Biochemist: The target is an ArpU family phage packaging/lysis transcriptional regulator.

Its sequence is: MQFFRELDEKKTADKTENFLDYKLPQFIEQTGYLLPDLASSKWSSMPKSPNTINSREDNLLEAIEIDRIMRAIHQTIYHCSSISKIILVSLFIKRNSVEQTMQLLPYEKTRYYKRLKPKALIEFANKYHYYENQNGVDDDNFIELRIFKKQHSEEF

The starting minibinder is: MSERERAIEALERRYARAFRRSLQLFAGMDPRDPGDDRATQRAIEALFDEMDAILRRILRLRR

Modelled complex:
């Protein structure tokens, strides 16, 4: 029996892309709203929802946790290979189009879609677990991006 | 507004500036220049250290 199960690369890449496409922007947006609103209220006559049930301490604790997650994401991307880093930063941090991202690379479109982007997403997924731990992300907020193929014995 | 509340608001403004700066630096990472890439990484890590210290100070002031 192998010590490591075989990775389901397609499912892993898909889950990682969804995480970076949707969860990462949510973390960025939530951090902006968890702290005091520095923008003036519209017409000052409509206060920001005063009936929010979250306490300011709960918001602060959530911001601390999101910071740990954001730091883990940054460290993961930084430690990816150079080509994977270019792709991940361009697509998910800068929010560039695929065409803009490919302009940074000396490769054709087919290689990007079949090889380079999936490899970047899988690199992220394989490294992210380590940086969650290193930054003290709460176990309840842990996101396992790696999806493994079922072994024959596990199916029974 | 109390002095404590003013101190917290000042800390939250510093946090917001540090957070926005970290995203700007993150977007500017360029692995094709390894020396610049390492300097950018160190600056981002320093901003995360500052952000953590700020949030912990705010937590202490609220308790």
């Amino acid at each position: 029996m192998q010590f490591f199960r075989e990775l389901d690369e397609k499912k892993t890449a898909d889950k990682t892309e969804n995480f970076l496409d949707y969860k990462l922007p949510q973390f960025i947006e939530q951090t902006g709203y968890l702290l005091p609103d520095l923008a003036s209220s519209k017409w000052s006559s409509m206060p920001k929802s005063p009936n929010t049930i979250n306490s300011r301490e709960d918001n602060l604790l959530e911001a601390i946790e999101i910071d740990r997650i954001m730091r883990a994401i940054h460290q993961t991307i930084y430690h990816c290979s150079s080509i994977s880093k270019i792709i991940l930063v361009s697509l998910f941090i800068k929010r560039n189009s695929v065409e803009q991202t490919m302009q940074l690379l000396p490769y054709e479109k087919t290689r990007y879609y079949k090889r380079l982007k999936p490899k970047a997403l899988i690199e992220f997924a394989n490294k992210y677990h380590y940086y969650e731990n290193q930054n003290g992300v709460d176990d309840d907020n842990f996101i396992e991006l790696r999806i493994f193929k079922k072994q024959h014995s596990e199916e029974f | 507004m109390s002095e404590r509340e003013r101190a917290i608001e000042a800390l939250e403004r510093r946090y917001a500036r540090a957070f926005r700066r970290s995203l700007q630096l993150f977007a500017g990472m360029d692995p094709r220049d390894p020396g610049d890439d390492r300097a950018t990484q160190r600056a981002i890590e320093a901003l995360f250290d500052e952000m953590d210290a700020i949030l912990r100070r705010i937590l202490r002031l609220r308790r």

Structural biologist: Every structure and outcome here is a computational prediction, with no laboratory measurement behind it.

Biochemist: Is the binder variant with F26Q, E45R and F48T predicted to bind more strongly than our starting baseline?

Structural biologist: No, far more weakly, and it has no reliable pose. In the baseline, binder F26 on helix 1 touches target H74, I77 and I93. On helix 2, F48 rests against target M70, R71 and H74, while E45 forms a salt bridge with R71. Charge repulsion and lost packing may contribute, but the swaps can't be separated.

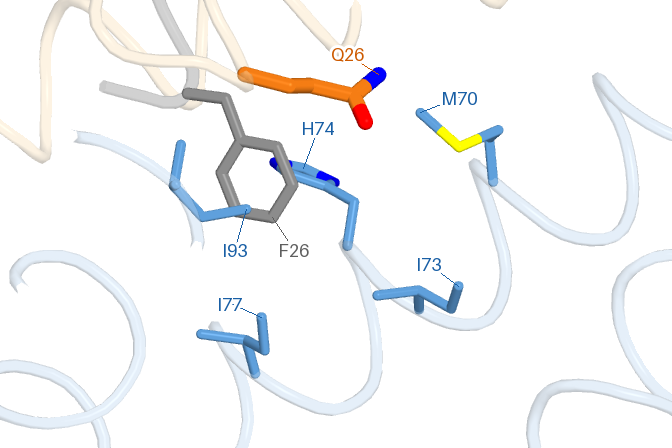
F26Q near target M70, H74, I77 and I93, with the old side chain gray, the new one orange and target residues blue. Throughout, dashed lines are the polar contacts of just the one model drawn; only those that persist from model to model count as bonds in the text.

Biochemist: How does the variant with A27L, Q41H and E45M compare with the baseline in predicted affinity?

Structural biologist: It outperforms the baseline and replaces it. Binder H41 keeps the glutamine's contact with target Y78 and adds a hydrogen bond to H74. Binder M45 gives up the salt bridge but lies along target R71, H74 and Q75, while L27 only grazes target I93 and K94. A closer fit around that target histidine may explain the gain.

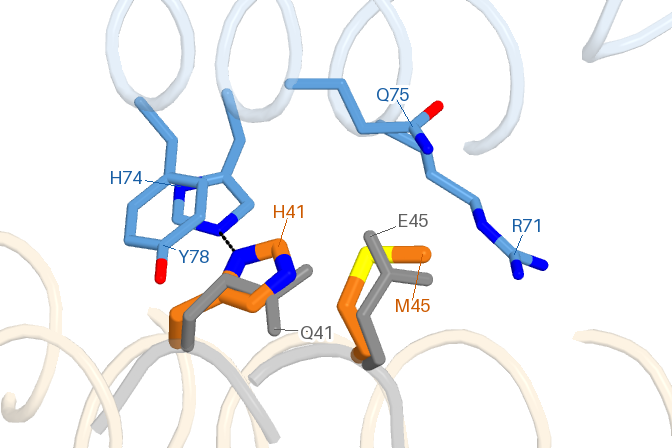
E45M and Q41H beside target R71, H74, Q75 and Y78.

Biochemist: Following Y15P, H41V and D49E, how is the binder expected to fare?

Structural biologist: Its predicted binding is far worse. Binder Y15 touches target T31, L35 and D67, hydrogen bonding to the last; proline keeps only L35 and probably distorts helix 1. Binder V41 loses the hydrogen bond to target H74, and E49 scarcely reaches target R71, the aspartate's salt bridge partner.

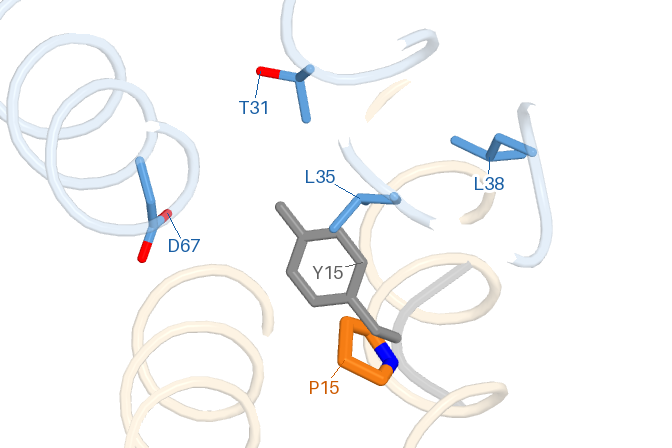
Y15P with target T31, L35, L38 and D67.

Biochemist: Do P31W and R32F make a stronger binder in the predictions?

Structural biologist: No, a much weaker one is predicted. In the binder's loop, P31 sits against target K85, I86 and V89. Tryptophan trades I86 for I77 and Y78, and binder F32 touches target I86 and L104. Binder Y15, F19 and M29 lose contacts elsewhere, so the bulkier loop may disturb the wider fit.

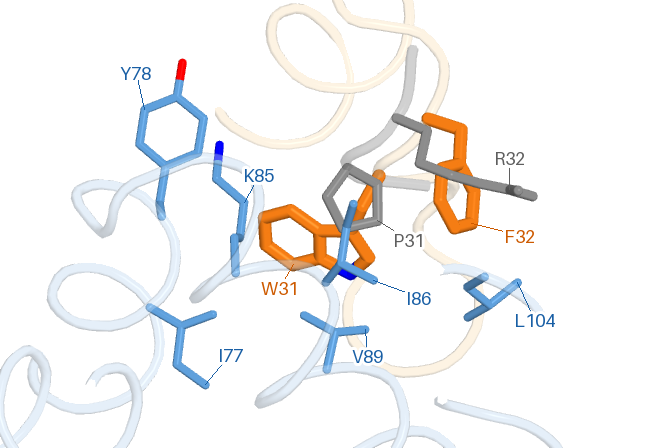
P31W and R32F among target I77, Y78, K85, I86, V89 and L104.

Biochemist: Where does the variant with E12D, Y15E and M45Q stand in computed affinity?

Structural biologist: It falls far short of the baseline, with no dependable placement. Binder E12 has no steady contact to lose, but Y15E would put a negative charge near target D67, and M45Q makes the side chain lying along target R71, H74 and Q75 more polar. Either could hurt.

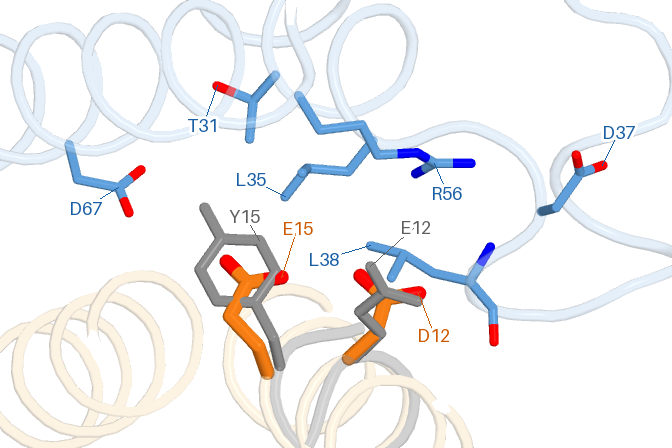
Y15E and E12D laid onto the earlier design's pose, near target T31, L35, R56 and D67.

Biochemist: After Y15N, M29D and R56E, how does modelled binding compare?

Structural biologist: It is far worse, and the pose is uncertain. Binder Y15 loses its ring again, and loop residue M29, which touches the hydrophobic target V89, becomes charged. Those costs may outweigh any relief from removing binder R56's positive charge near target R68.

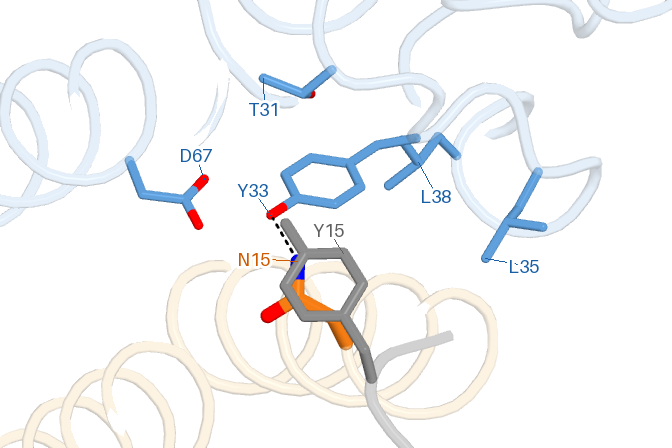
Y15N beside target T31, Y33, L35, L38 and D67.

Biochemist: Is the variant with E12K, M29F and I44L expected to bind more strongly?

Structural biologist: No, about equally, so the baseline stays. Binder K12 reaches target L35, F29 keeps target V89 and adds Y78, and L44 touches target H74 as the isoleucine does. Positions 29 and 44 seem to accept these hydrophobic substitutes, though the added contacts bring no net gain.

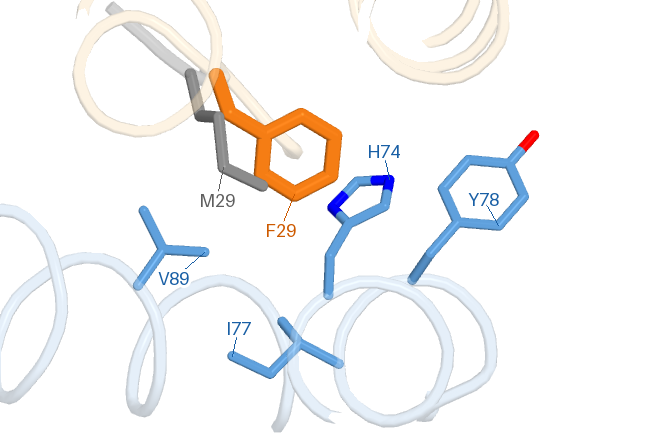
M29F with target H74, I77, Y78 and V89.

Biochemist: How does predicted affinity with R38E and H41E compare with the baseline's?

Structural biologist: It falls far short, and no convincing pose emerges. Binder R38 only brushes target Y78, whereas H41 sits against that ring and hydrogen bonds to target H74. Losing the histidine is a plausible cause, though both swaps also make this stretch of helix 2 more negative.

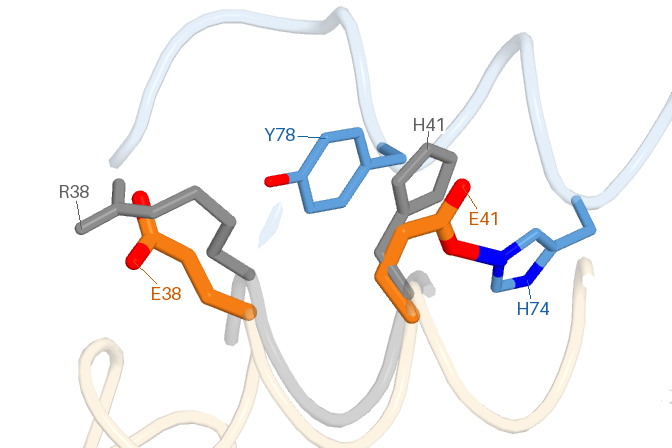
H41E and R38E near target H74 and Y78.

Biochemist: Following F26Q and D37E, what happens to predicted binding?

Structural biologist: It improves, and this variant becomes the baseline. Binder E37, on helix 2, keeps the contact with target Y78 and the salt bridge to K85, and now also lies against that lysine, perhaps through its extra reach. Binder Q26 gives up the ring's contacts with target M70 and H74 and just grazes I93, while binder D52 gains a salt bridge to target R68. Neither swap earns the credit alone, but F26 is evidently dispensable here.

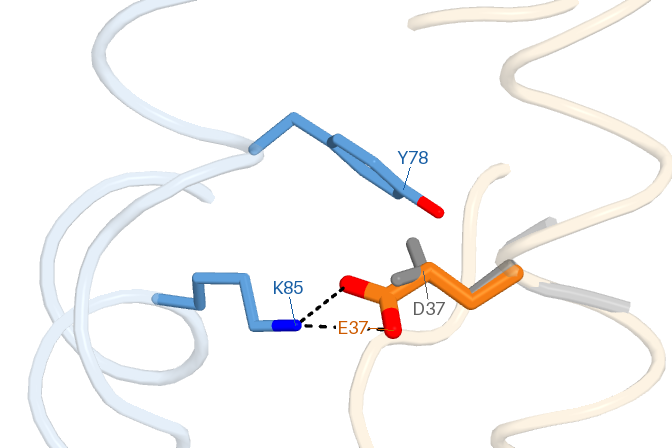
D37E beside target Y78 and K85.

Biochemist: Is the variant with R20Q, F48Y and M51K a stronger binder by prediction?

Structural biologist: No, it is predicted to be weaker. Binder position 20 has no steady contact either way, Y48 keeps target M70 and R71, and K51 gains a salt bridge to target D67. The contacts don't explain the decline.

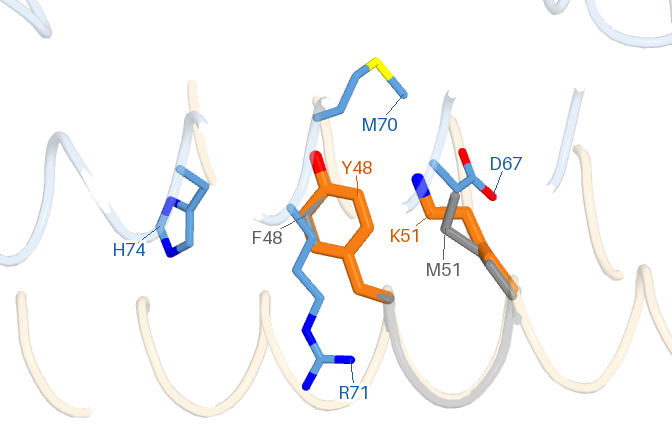
F48Y and M51K with target D67, M70, R71 and H74.

Biochemist: How does the variant with E37D, H41E and R56E compare in modelled affinity?

Structural biologist: It falls far below the baseline. Binder D37 loses the salt bridge to target K85, E41 loses the hydrogen bond to target H74, and E56 finds no steady partner. The binder also shifts, which suggests that positions 37 and 41 together help to seat it.

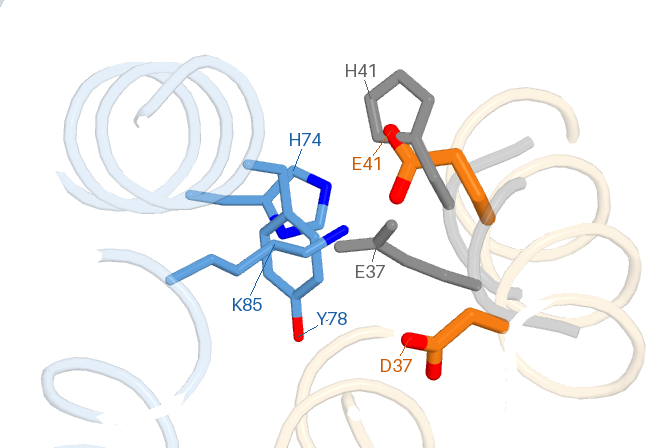
E37D and H41E beside target H74, Y78 and K85.

Biochemist: With L27F and G28S, how is the binder expected to bind?

Structural biologist: Comparably, so neither swap is kept. At the end of helix 1, binder F27 rests on target K94 and makes a backbone hydrogen bond to it, where leucine only grazes. Binder S28 brushes the same lysine. Extra contact at this edge seems to add little.

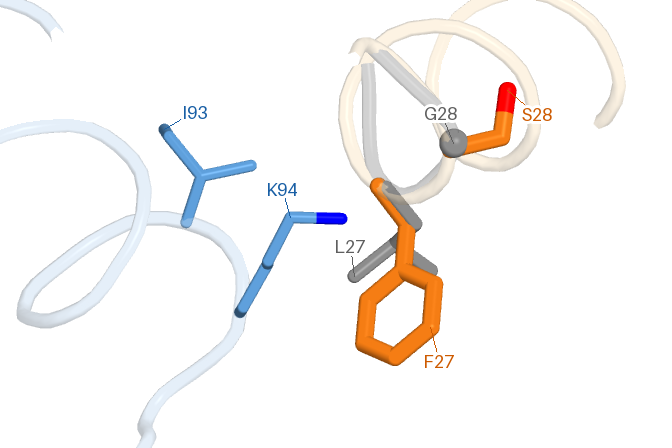
L27F and G28S near target I93 and K94.

Biochemist: Do A10I, H41R and L55R strengthen predicted binding?

Structural biologist: No, they weaken it greatly. Binder L55, on helix 2, sits on a hydrophobic patch of target L60, A63 and I64; arginine keeps only I64 and approaches target R68, which probably repels it. Binder R41 loses the hydrogen bond to target H74, and position 10 still has no steady contact. The pose moves, and binder Y15 loses its packing.

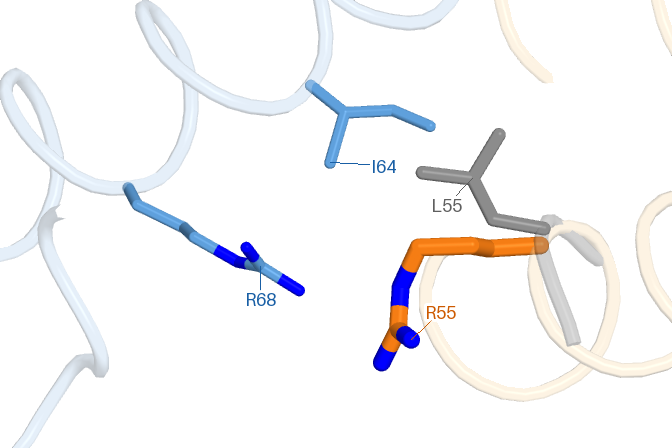
L55R near target I64 and R68, with the old binder laid onto the new pose.

Biochemist: Where do I44G and L55F leave the computed affinity?

Structural biologist: Far below the baseline's, with no trustworthy pose. Glycine removes the binder side chain that touches target H74 and may loosen helix 2. Phenylalanine is hydrophobic, but its ring may fit poorly where leucine meets target L60, A63 and I64.

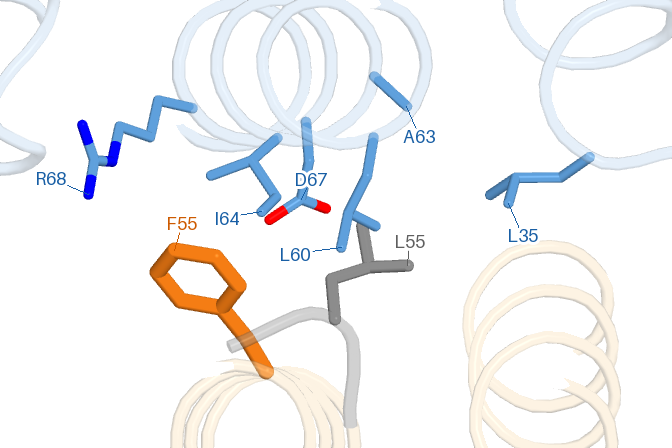
L55F among target L60, A63, I64, D67 and R68.

Biochemist: Following P31Y, I44Y and L55I, how does predicted binding compare?

Structural biologist: It is far worse. Binder Y31 loses target I86, I55 loses target A63, and Y44 still touches target H74. The salt bridge from binder D52 to target R68 also goes. Shape may matter at 31 and 55, since hydrophobic replacements don't reproduce the original contacts.

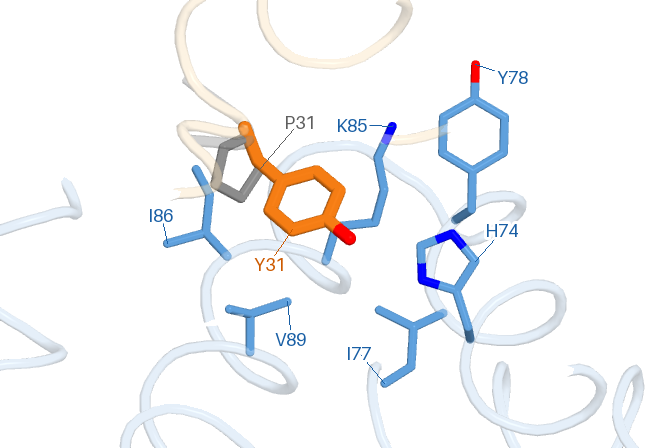
P31Y with target Y78, K85, I86 and V89.

Biochemist: Is the variant with Q26G and P31F predicted to be a stronger binder?

Structural biologist: No, far weaker, and it can't be placed reliably. Binder Q26 has little contact to lose, but glycine could destabilize helix 1. Phenylalanine removes a proline that may hold the binder's loop in shape against target K85, I86 and V89.

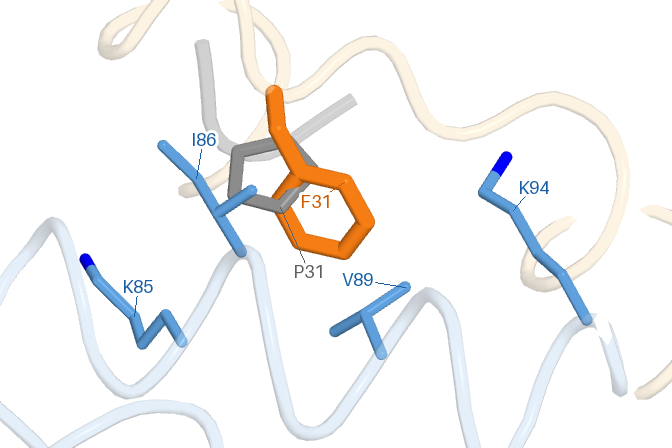
P31F laid onto the earlier design's pose, beside target K85, I86, V89 and K94.

Biochemist: How does the variant with P31I and F48D compare in expected affinity?

Structural biologist: It falls far short. Binder I31 loses target I86. Binder D48 gains a salt bridge to target R71, but leaves M70 and sits near the negatively charged target D67. The pose shifts and binder Y15 loses its usual partners, so the new charge pair apparently can't make up for the disruption.

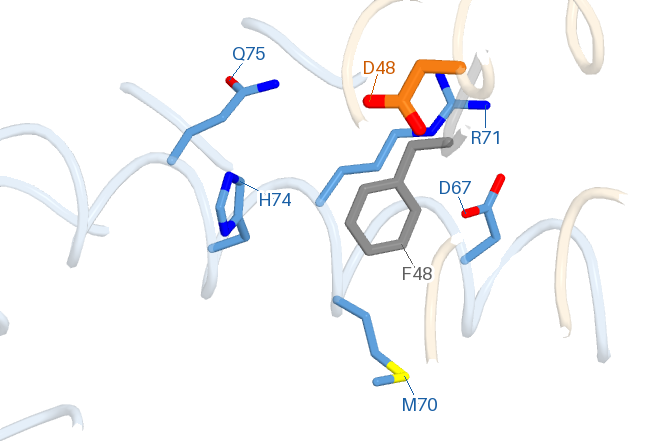
F48D among target D67, M70, R71, H74 and Q75.

Biochemist: After F19V, R38L and R63N, how does the binder fare?

Structural biologist: It is predicted to bind comparably, and the baseline stands. Binder F19 touches target I28, T31 and M70, while valine only skims T31. Binder N63 loses the terminal salt bridge to target E57, and position 38 still just brushes target Y78. Either the lost contacts matter little, or new ones from binder M51 and R62 compensate.

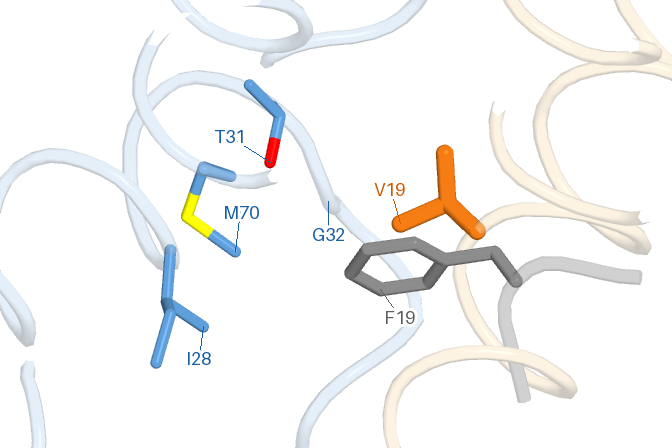
F19V near target I28, T31, G32 and M70.

Biochemist: Is the variant with Y15V, R62V and R63H expected to bind more strongly?

Structural biologist: No, about equally, so it isn't kept. Binder V15 retains only target L35, and H63 loses the salt bridge to target E57. Binder V62 touches target R56 and L60 without the arginine's charge repulsion, and binder M45, F48 and M51 gain contacts. The tyrosine's hydrogen bond therefore seems unnecessary in this combination.

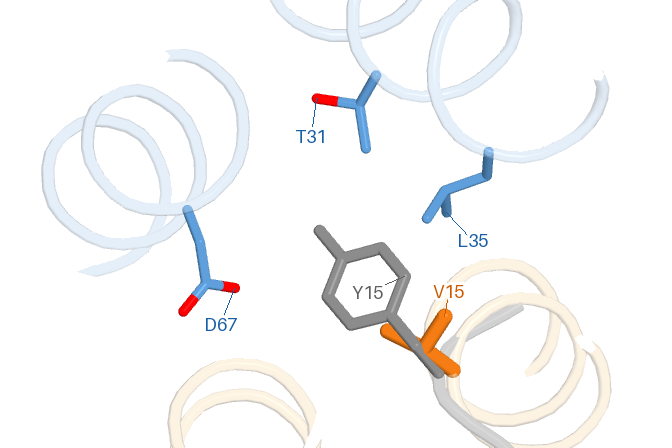
Y15V beside target T31, L35 and D67.

Biochemist: Which design comes out best overall?

Structural biologist: The one carrying A27L, Q41H and E45M together with F26Q and D37E, which is predicted to bind far better than the start, in a confidently modelled pose.

Its sequence is: MSERERAIEALERRYARAFRRSLQLQLGMDPRDPGDERATHRAIMALFDEMDAILRRILRLRR

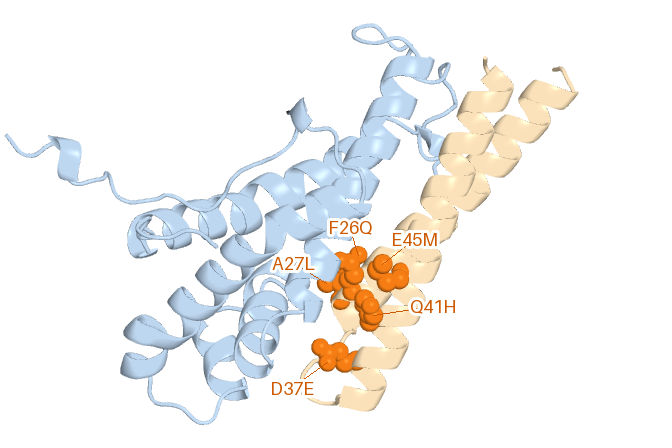
The whole final complex, with the target pale blue, the binder pale orange and side chains that differ from the start as orange spheres.

Biochemist: What does this target want from a binder?

Structural biologist: The swaps come in groups, so each preference is an inference. On the binder's helix 2, the predictions favor glutamate at 37 reaching target K85, histidine at 41 against target H74 and Y78, and methionine at 45 along target R71 and Q75. They also favor isoleucine or leucine at 44 on target H74, phenylalanine at 48 on target M70 and R71, and leucine at 55 on target L60, A63 and I64.

In the binder's loop they favor proline at 31, against target K85, I86 and V89. On helix 1, position 15 suits tyrosine or possibly valine near target L35. Binder positions 19, 27, 62 and 63 look more forgiving, and 26 needs no ring.

The predictions argue against variants that put proline or glycine at the tested helical contact sites, glutamate or asparagine at 15, larger residues at 31, glutamate or arginine at 41, or a charge at 48 or 55. They favor side chains that fit while preserving the pose, and an added salt bridge is no guarantee of better predicted binding.